# Recognition of a DUF2383 domain by a helical minibinder

The target, a DUF2383 domain-containing protein from Acidobacteriota: MDENNVISVVENLIETNRDGQKGYKDAAEHVKRPDLKTYFNEQSMERGRFAMELQAELAKLGKPDKKVSGSAGGAMHRAWIDTKVALGGGDKTILESVEAGEDDAKDTYNKALSGNLPETVKAMVQRQAASVQRAHDKVRDLRDQAKAAA

The starting 92-residue binder: SEEEYYKKVAKIMIFLYLKFKEIYKKLLKELIDLIENGDGDEKTKNKIERLKKDLKRVERALKEIKDYMEDNYEELKKYSKEFEIFYKKYLN

Co-folded model of the target and the binder:
């Protein structure tokens, strides 16, 4: 895998984590259950840490000043979540929206790992992917519990 | 009041649908330009995939907005002629 391809993969992962960071923070501000608020804030901080780790790798690859923000699609996803909450959506609605975003993040990590990442990057990406997978599964279970309680 | 609520919802739904549709068209144009004019290298392929991911997110949001308008069509139509005209023009 050439250096430009690795840079592009790392940039995509930074974007995904910035979307996740903002998405979890936004969700935490809206949920009413204190346990969900705590969990979502923790996940927001973790995604911020993942983005910083990936930015450090970007610097090693010759891009120390490259800034990667979240995506346009992620911003619209959050705007629609905010609207659904304003229209009366509760914690179930927020969980459904967060799960959809986490499904996207999980797929992005799996795709990154299906390529030939250098060993210097691969271990970090595998660790981050495992954390994203656990968060996805937990959010899915919480969403399903909220559906059953309705 | 129910009238004030649904008039406000109608304005919000129209605004969001049109705004997200505008952004969708811009992203789609960028994707098509890359496919037609790109070098076919791995950097271009990765950018195409990022745009496809973004388009999927916007499509999902547009579908949910459309579903909401369909589910609430009778109430929105009852209190907003603007909504009825919009719906027939863009979604019918």
């Amino acid at each position: 895998m050439d250096e430009n391809n690795v840079i592009s993969v790392v940039e995509n992962l930074i974007e995904t984590n910035r979307d996740g960071q903002k998405g979890y923070k936004d969700a935490a501000e809206h949920v009413k259950r204190p346990d969900l608020k705590t969990y979502f804030n923790e996940q927001s901080m973790e995604r911020g840490r993942f983005a910083m780790e990936l930015q450090a790798e970007l610097a090693k690859l010759g891009k120390p000043d490259k800034k990667v923000s979240g995506s346009a699609g992620g911003a619209m996803h959050r705007a629609w979540i905010d609207t659904k909450v304003a229209l009366g959506g509760g914690d179930k609605t927020i969980l459904e929206s967060v799960e959809a975003g986490e499904d996207d993040a999980k797929d992005t990590y799996n795709k990154a790992l299906s390529g030939n990442l250098p060993e210097t990057v691969k271990a970090m990406v595998q660790r981050q992917a495992a954390s994203v997978q656990r968060a996805h599964d937990k959010v899915r279970d919480l969403r399903d519990q909220a559906k059953a309680a309705a | 009041s129910e009238e004030e609520y649904y008039k406000k919802v109608a304005k919000i739904m129209i605004f969001l649908y049109l705004k997200f549709k505008e952004i969708y068209k811009k992203l789609l144009k960028e994707l098509i330009d890359l496919i037609e004019n790109g070098d076919g290298d791995e950097k271009t392929k990765n950018k195409i995939e990022r745009l496809k991911k973004d388009l999927k997110r916007v499509e999902r949001a547009l579908k949910e907005i459309k579903d909401y308008m369909e589910d609430n069509y009778e109430e929105l139509k009852k209190y907003s002629k603007e909504f009825e005209i919009f719906y027939k023009k863009y979604l019918n």

The site was largely helical. The target's Met76, Trp80, Thr83 and Leu87 offered a mostly nonpolar surface to the binder's first helix and the end of its second. The rest of the second helix faced more polar ground, including the target's Asn12, Glu15, Ser71 and Asp104.

All structures and effects on binding described here were predicted by computation, not measured. Each variant was made from, and compared with, the best design so far, called the template. Mutations always refer to the binder.

(1) Ile23→Leu + Arg50→Glu caused a large decrease in predicted affinity. No reliable binding pose emerged. In the template, Ile23 lay against the target's Met76, while Arg50 rested on target Asn12 and formed a salt bridge with Glu15. Leucine preserves nonpolar character, whereas glutamate would put a negative charge beside another. The charge reversal was therefore the likelier cause, although it was not tested alone.

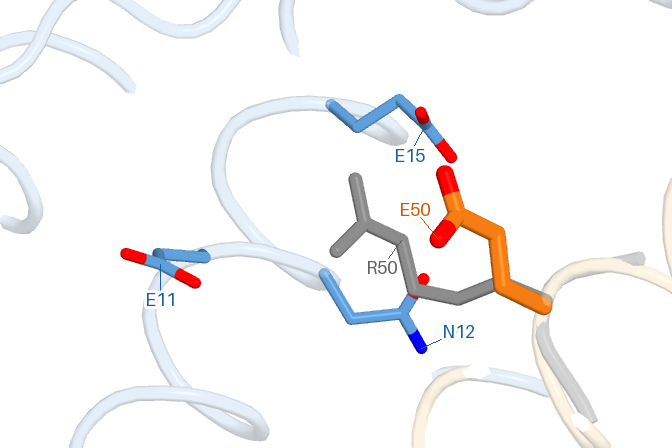
Arg50→Glu near target Glu11, Asn12 and Glu15, with the old side chain in gray, the new one in orange and target residues in blue. Here and below, any dashes link polar atoms that lie close in one sampled model; the text counts only contacts that most of the models share.

(2) With Asn46→Ser + Arg57→Ile, predicted binding was much stronger. Ser46 stayed against the target's Ser8 but gave up a hydrogen bond to Asn5. Ile57 still covered target Gly73, without the arginine's salt bridges to Asp19 and Asp104 or its hydrogen bond to Ser71. Elsewhere, binder Lys56 gained a salt bridge with target Asp107, and binder Arg60 a hydrogen bond to His77. Glycine leaves a helix surface exposed, and a compact nonpolar group may have fitted there better than a long charged one. Both mutations entered the template.

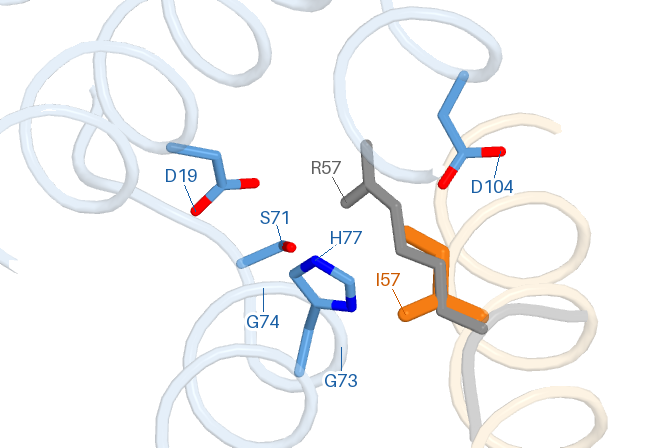
Arg57→Ile with target Asp19, Ser71, Gly73, His77 and Asp104.

(3) The Ser46→Thr + Arg50→Asn + Asp54→His variant was expected to be a far weaker binder. Its position on the target was uncertain. Threonine added bulk beside the target's Ser8, and asparagine could not replace the salt bridge from Arg50 to target Glu15. Asp54 had hydrogen-bonded to the target's Ser71 and Gly73 backbone, a close arrangement that a histidine ring might not fit.

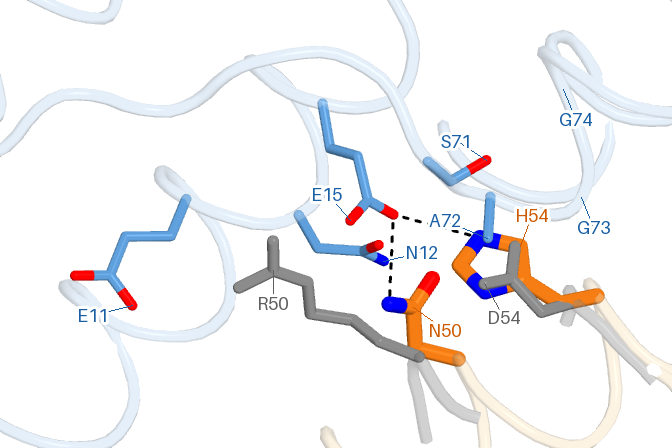
Asp54→His and Arg50→Asn with target Asn12, Glu15, Ser71 and Gly73.

(4) Val9→Ala + Glu42→Gly + Val58→Ile increased predicted affinity. Ala9 still met the target's Leu87, which binder Tyr5 now also lay against. Gly42 largely withdrew from the target's Asn4, Asn5 and Ser8, suggesting that the glutamate's contacts there were dispensable. Ile58, one carbon larger than valine, reached target Gly73 as well as Met76. Fuller nonpolar packing was a plausible benefit, but no mutation could be credited individually. All three were carried forward.

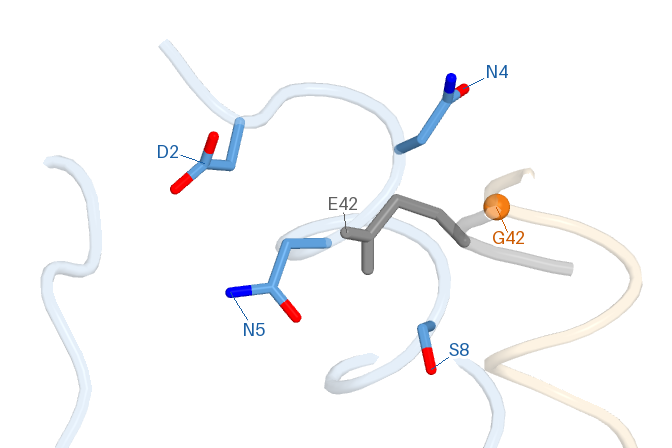
Glu42→Gly with target Asp2, Asn4, Asn5 and Ser8.

(5) Lys45→Arg + Lys53→Gln left predicted affinity essentially unchanged. Position 45 only grazed the target with either side chain. Lys53, however, had hydrogen-bonded to the target's Asn12 and Thr16 and paired with Glu15, whereas Gln53 merely brushed Asp104 and Thr108. The contacts did not explain why this loss cost so little. The template was retained.

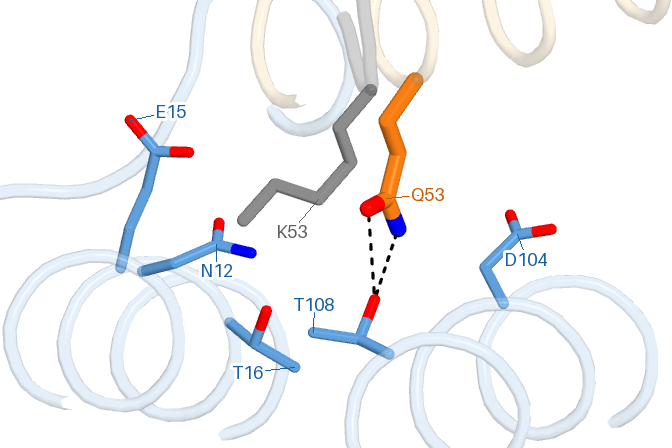
Lys53→Gln with target Asn12, Glu15, Thr16, Asp104 and Thr108.

(6) For Lys53→Arg + Ile58→Met + Glu64→Asp, predicted binding was weaker. Arg53 traded hydrogen bonds to the target's Asn12 and Thr16 for one to Ser71, and paired with Asp19 as well as Glu15. Met58 added contact with target Ala72. The shorter Asp64 still bonded to target Trp80 but lost the salt bridge to Lys84. That loss, or the greater flexibility of methionine, may have outweighed the new contacts.

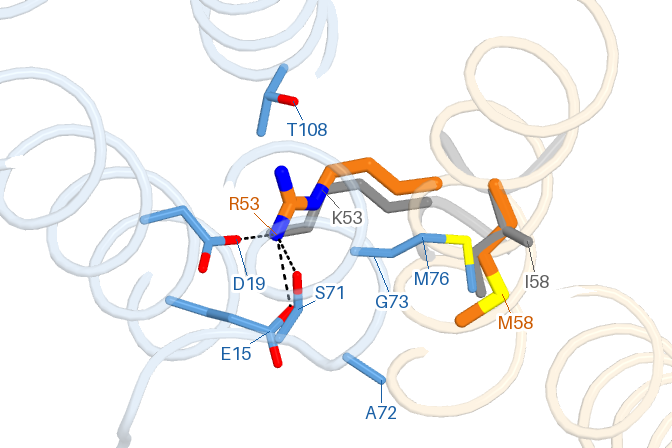
Lys53→Arg and Ile58→Met with target Glu15, Asp19, Ser71, Ala72 and Met76.

(7) Predicted affinity for Lys53→Glu + Asp54→Ala fell sharply. No dependable pose was found. Glutamate would bring like charge toward the target's Glu15, the former partner of Lys53. Alanine removed the unfavorable proximity of Asp54 to that same residue, but also the carboxylate that bonded to target Ser71 and Gly73. Either mutation could have been costly.

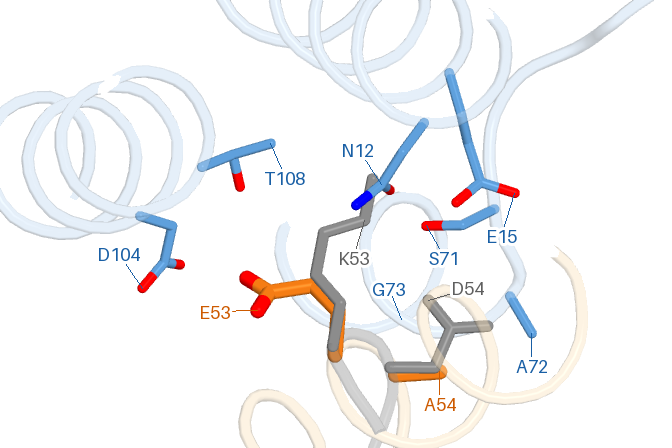
Asp54→Ala and Lys53→Glu, superimposed on the template's pose, with target Asn12, Glu15, Ser71 and Gly73.

(8) Lys8→Arg + Lys45→Gln + Asp54→Gly gave what was expected to be a much weaker binder. It could not be placed on the target with confidence. Both lysines had been peripheral, Lys8 skimming the target's Ala86 and Lys45 its Ser8. Suspicion thus fell on Gly54, which has no side chain to bond with target Ser71 and Gly73 and also tends to destabilize a helix.

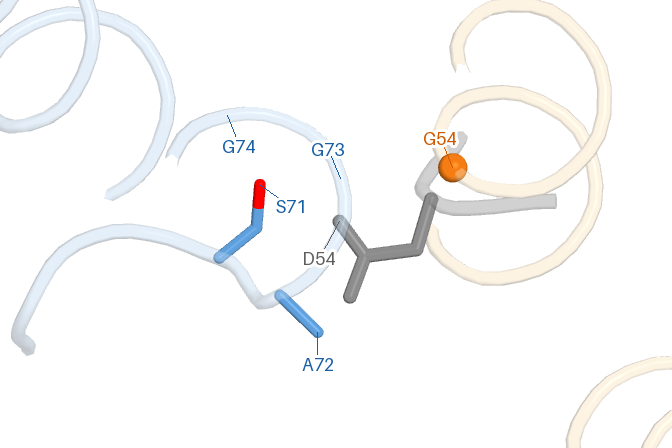
Asp54→Gly with target Ser71, Ala72, Gly73 and Gly74.

(9) After Lys8→Asn + Phe20→Ile, predicted binding was about the same. Asn8 made no persistent contact, and Ile20 took the phenylalanine's place against the target's Met76, which apparently did not require an aromatic partner. Binder Arg50 gained a salt bridge with target Glu11, while some packing was lost at binder positions 9, 50 and 54. Neither mutation was kept.

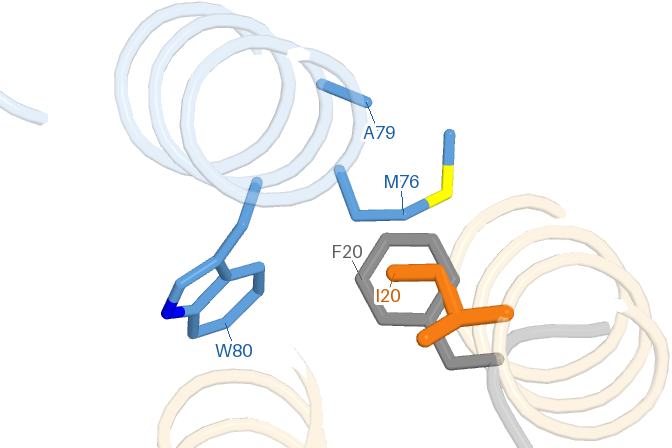
Phe20→Ile with target Met76, Ala79 and Trp80.

(10) Lys53→Gln + Glu64→Ile greatly decreased predicted affinity. The binding pose was left unresolved. Since Gln53 had been tolerated in variant 5, Ile64 was the more probable cause. Glu64 had lain against the target's Trp80, hydrogen-bonded to it and paired with Lys84. Isoleucine could offer packing but no polar interaction.

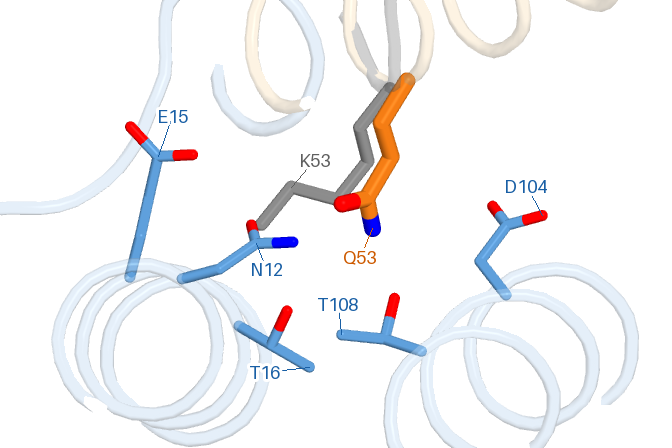
Lys53→Gln, superimposed on the template's pose, with target Asn12, Glu15, Thr16, Asp104 and Thr108.

(11) With Arg50→Gln + Lys56→Gln + Ile57→Gln, predicted binding was far weaker. Gln50 scarcely reached the target's Glu15, and Gln56 lost the link to Asp107, so both salt bridges disappeared. Gln57 remained on target Gly73 and formed hydrogen bonds to Ser71 and the Gly74 backbone, but no longer lay against Asp104. These neutral bonds seemed a poor exchange for nonpolar packing and for positive charge facing an acidic surface.

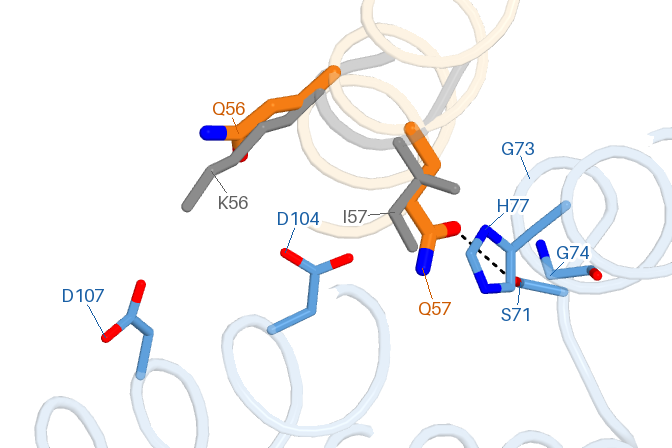
Ile57→Gln and Lys56→Gln with target Ser71, Gly73, Gly74, Asp104 and Asp107.

(12) Ser46→Gln + Glu64→Tyr was expected to make a much weaker binder. The model settled on no trustworthy pose. Ser46 had sat close to the target's Ser8 and hydrogen-bonded to Glu11, where glutamine might be crowded. Tyrosine could in principle stack on target Trp80, but it lacked the charge with which Glu64 had engaged Lys84.

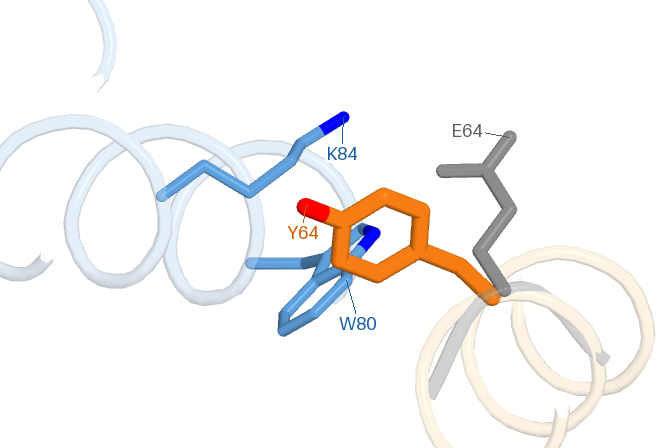
Glu64→Tyr, superimposed on the template's pose, with target Trp80 and Lys84.

(13) Asp54→Tyr + Ile57→His lowered predicted affinity steeply. The arrangement of the complex was uncertain. Both original side chains had rested on the target's Gly73, and two rings may have been too bulky there. Every replacement of Asp54, whether smaller or larger, had accompanied a large loss, pointing to its hydrogen bonds as the common factor, although it was never mutated alone.

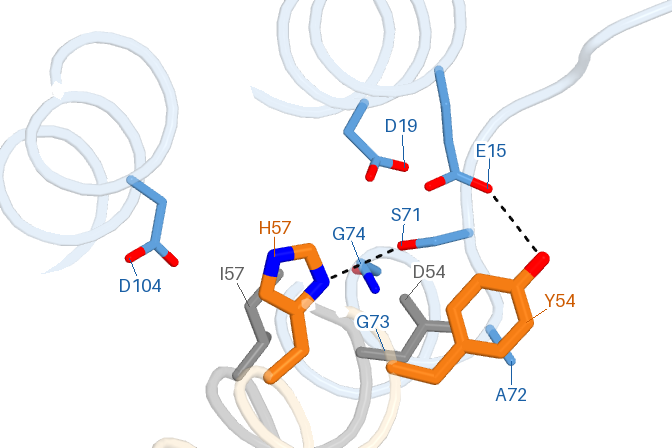
Asp54→Tyr and Ile57→His with target Glu15, Ser71, Gly73 and Asp104.

(14) For Glu49→Ile + Ala61→Val, predicted binding was stronger. Glu49 had made only glancing contact with the target's Asn12 and Lys111, whereas Ile49 settled against Asn12. Ala61 had met target Trp80, and Val61 extended to Met76 and His77 as well. Binder Lys45 also gained a salt bridge with target Asp2. Modest nonpolar side chains probably filled underused space, and the pair joined the template.

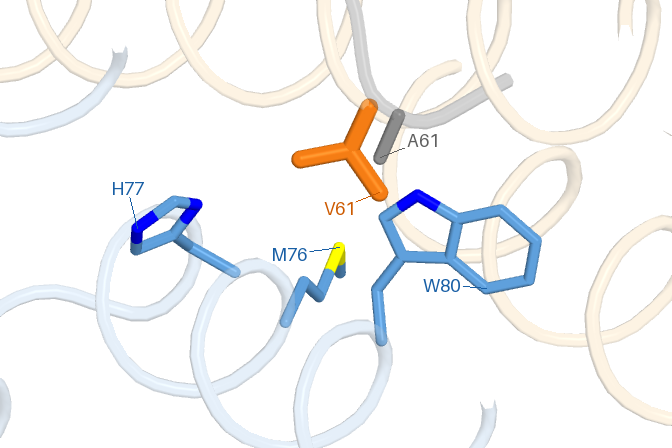
Ala61→Val with target Met76, His77 and Trp80.

(15) Arg50→Lys + Glu64→Arg brought a large decrease in predicted affinity. Lys50 paired with the target's Glu11 but abandoned the arginine's packing on Asn12 and Glu15. Arg64 still lay on target Trp80, but lost the hydrogen bond and placed positive charge near Lys84. The salt bridge from binder Lys45 to target Asp2 also vanished. Turning attraction into repulsion at position 64 was a likely contributor.

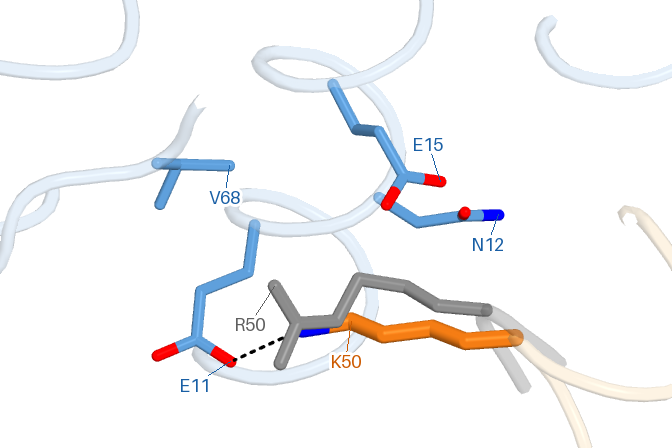
Arg50→Lys with target Glu11, Asn12, Glu15 and Val68.

The best design was variant 14: SEEEYYKKAAKIMIFLYLKFKEIYKKLLKELIDLIENGDGDGKTKSKIIRLKKDLKIIERVLKEIKDYMEDNYEELKKYSKEFEIFYKKYLN

It carried Val9→Ala + Glu42→Gly + Asn46→Ser + Glu49→Ile + Arg57→Ile + Val58→Ile + Ala61→Val. Its interface was modelled with confidence, and it was expected to be a much stronger binder than the starting design.

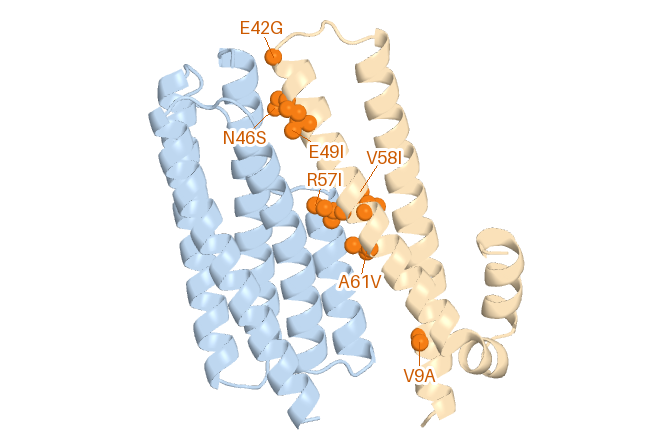
The final complex, with the target in pale blue, the binder in pale orange and side chains that differ from the start as orange spheres.

The predictions favored nonpolar cover for the target's Gly73, Met76 and Trp80. Compact, branched side chains at binder positions 57, 58 and 61 supplied it, supported by Met13, Leu16, Phe20, Ile23, Ile65 and Tyr68. They also favored isoleucine at 49, against target Asn12, and a small serine at 46, beside target Ser8.

Around this packing, the preferred polar residues were Asp54 for the target's Ser71 and Gly73 backbone, Glu64 for its Trp80 and Lys84, and Arg50 for its Asn12 and Glu15. Binder Lys53, Lys56 and Arg60 complemented the acidic surface, although glutamine was tolerated at 53. Because mutations always came in groups, these preferences remained inferences. The predictions argued against replacing Arg50, Asp54 or Glu64, even with a residue of like charge at 50 or 64, and against acidic groups at 50 or 53 and polar side chains at 57.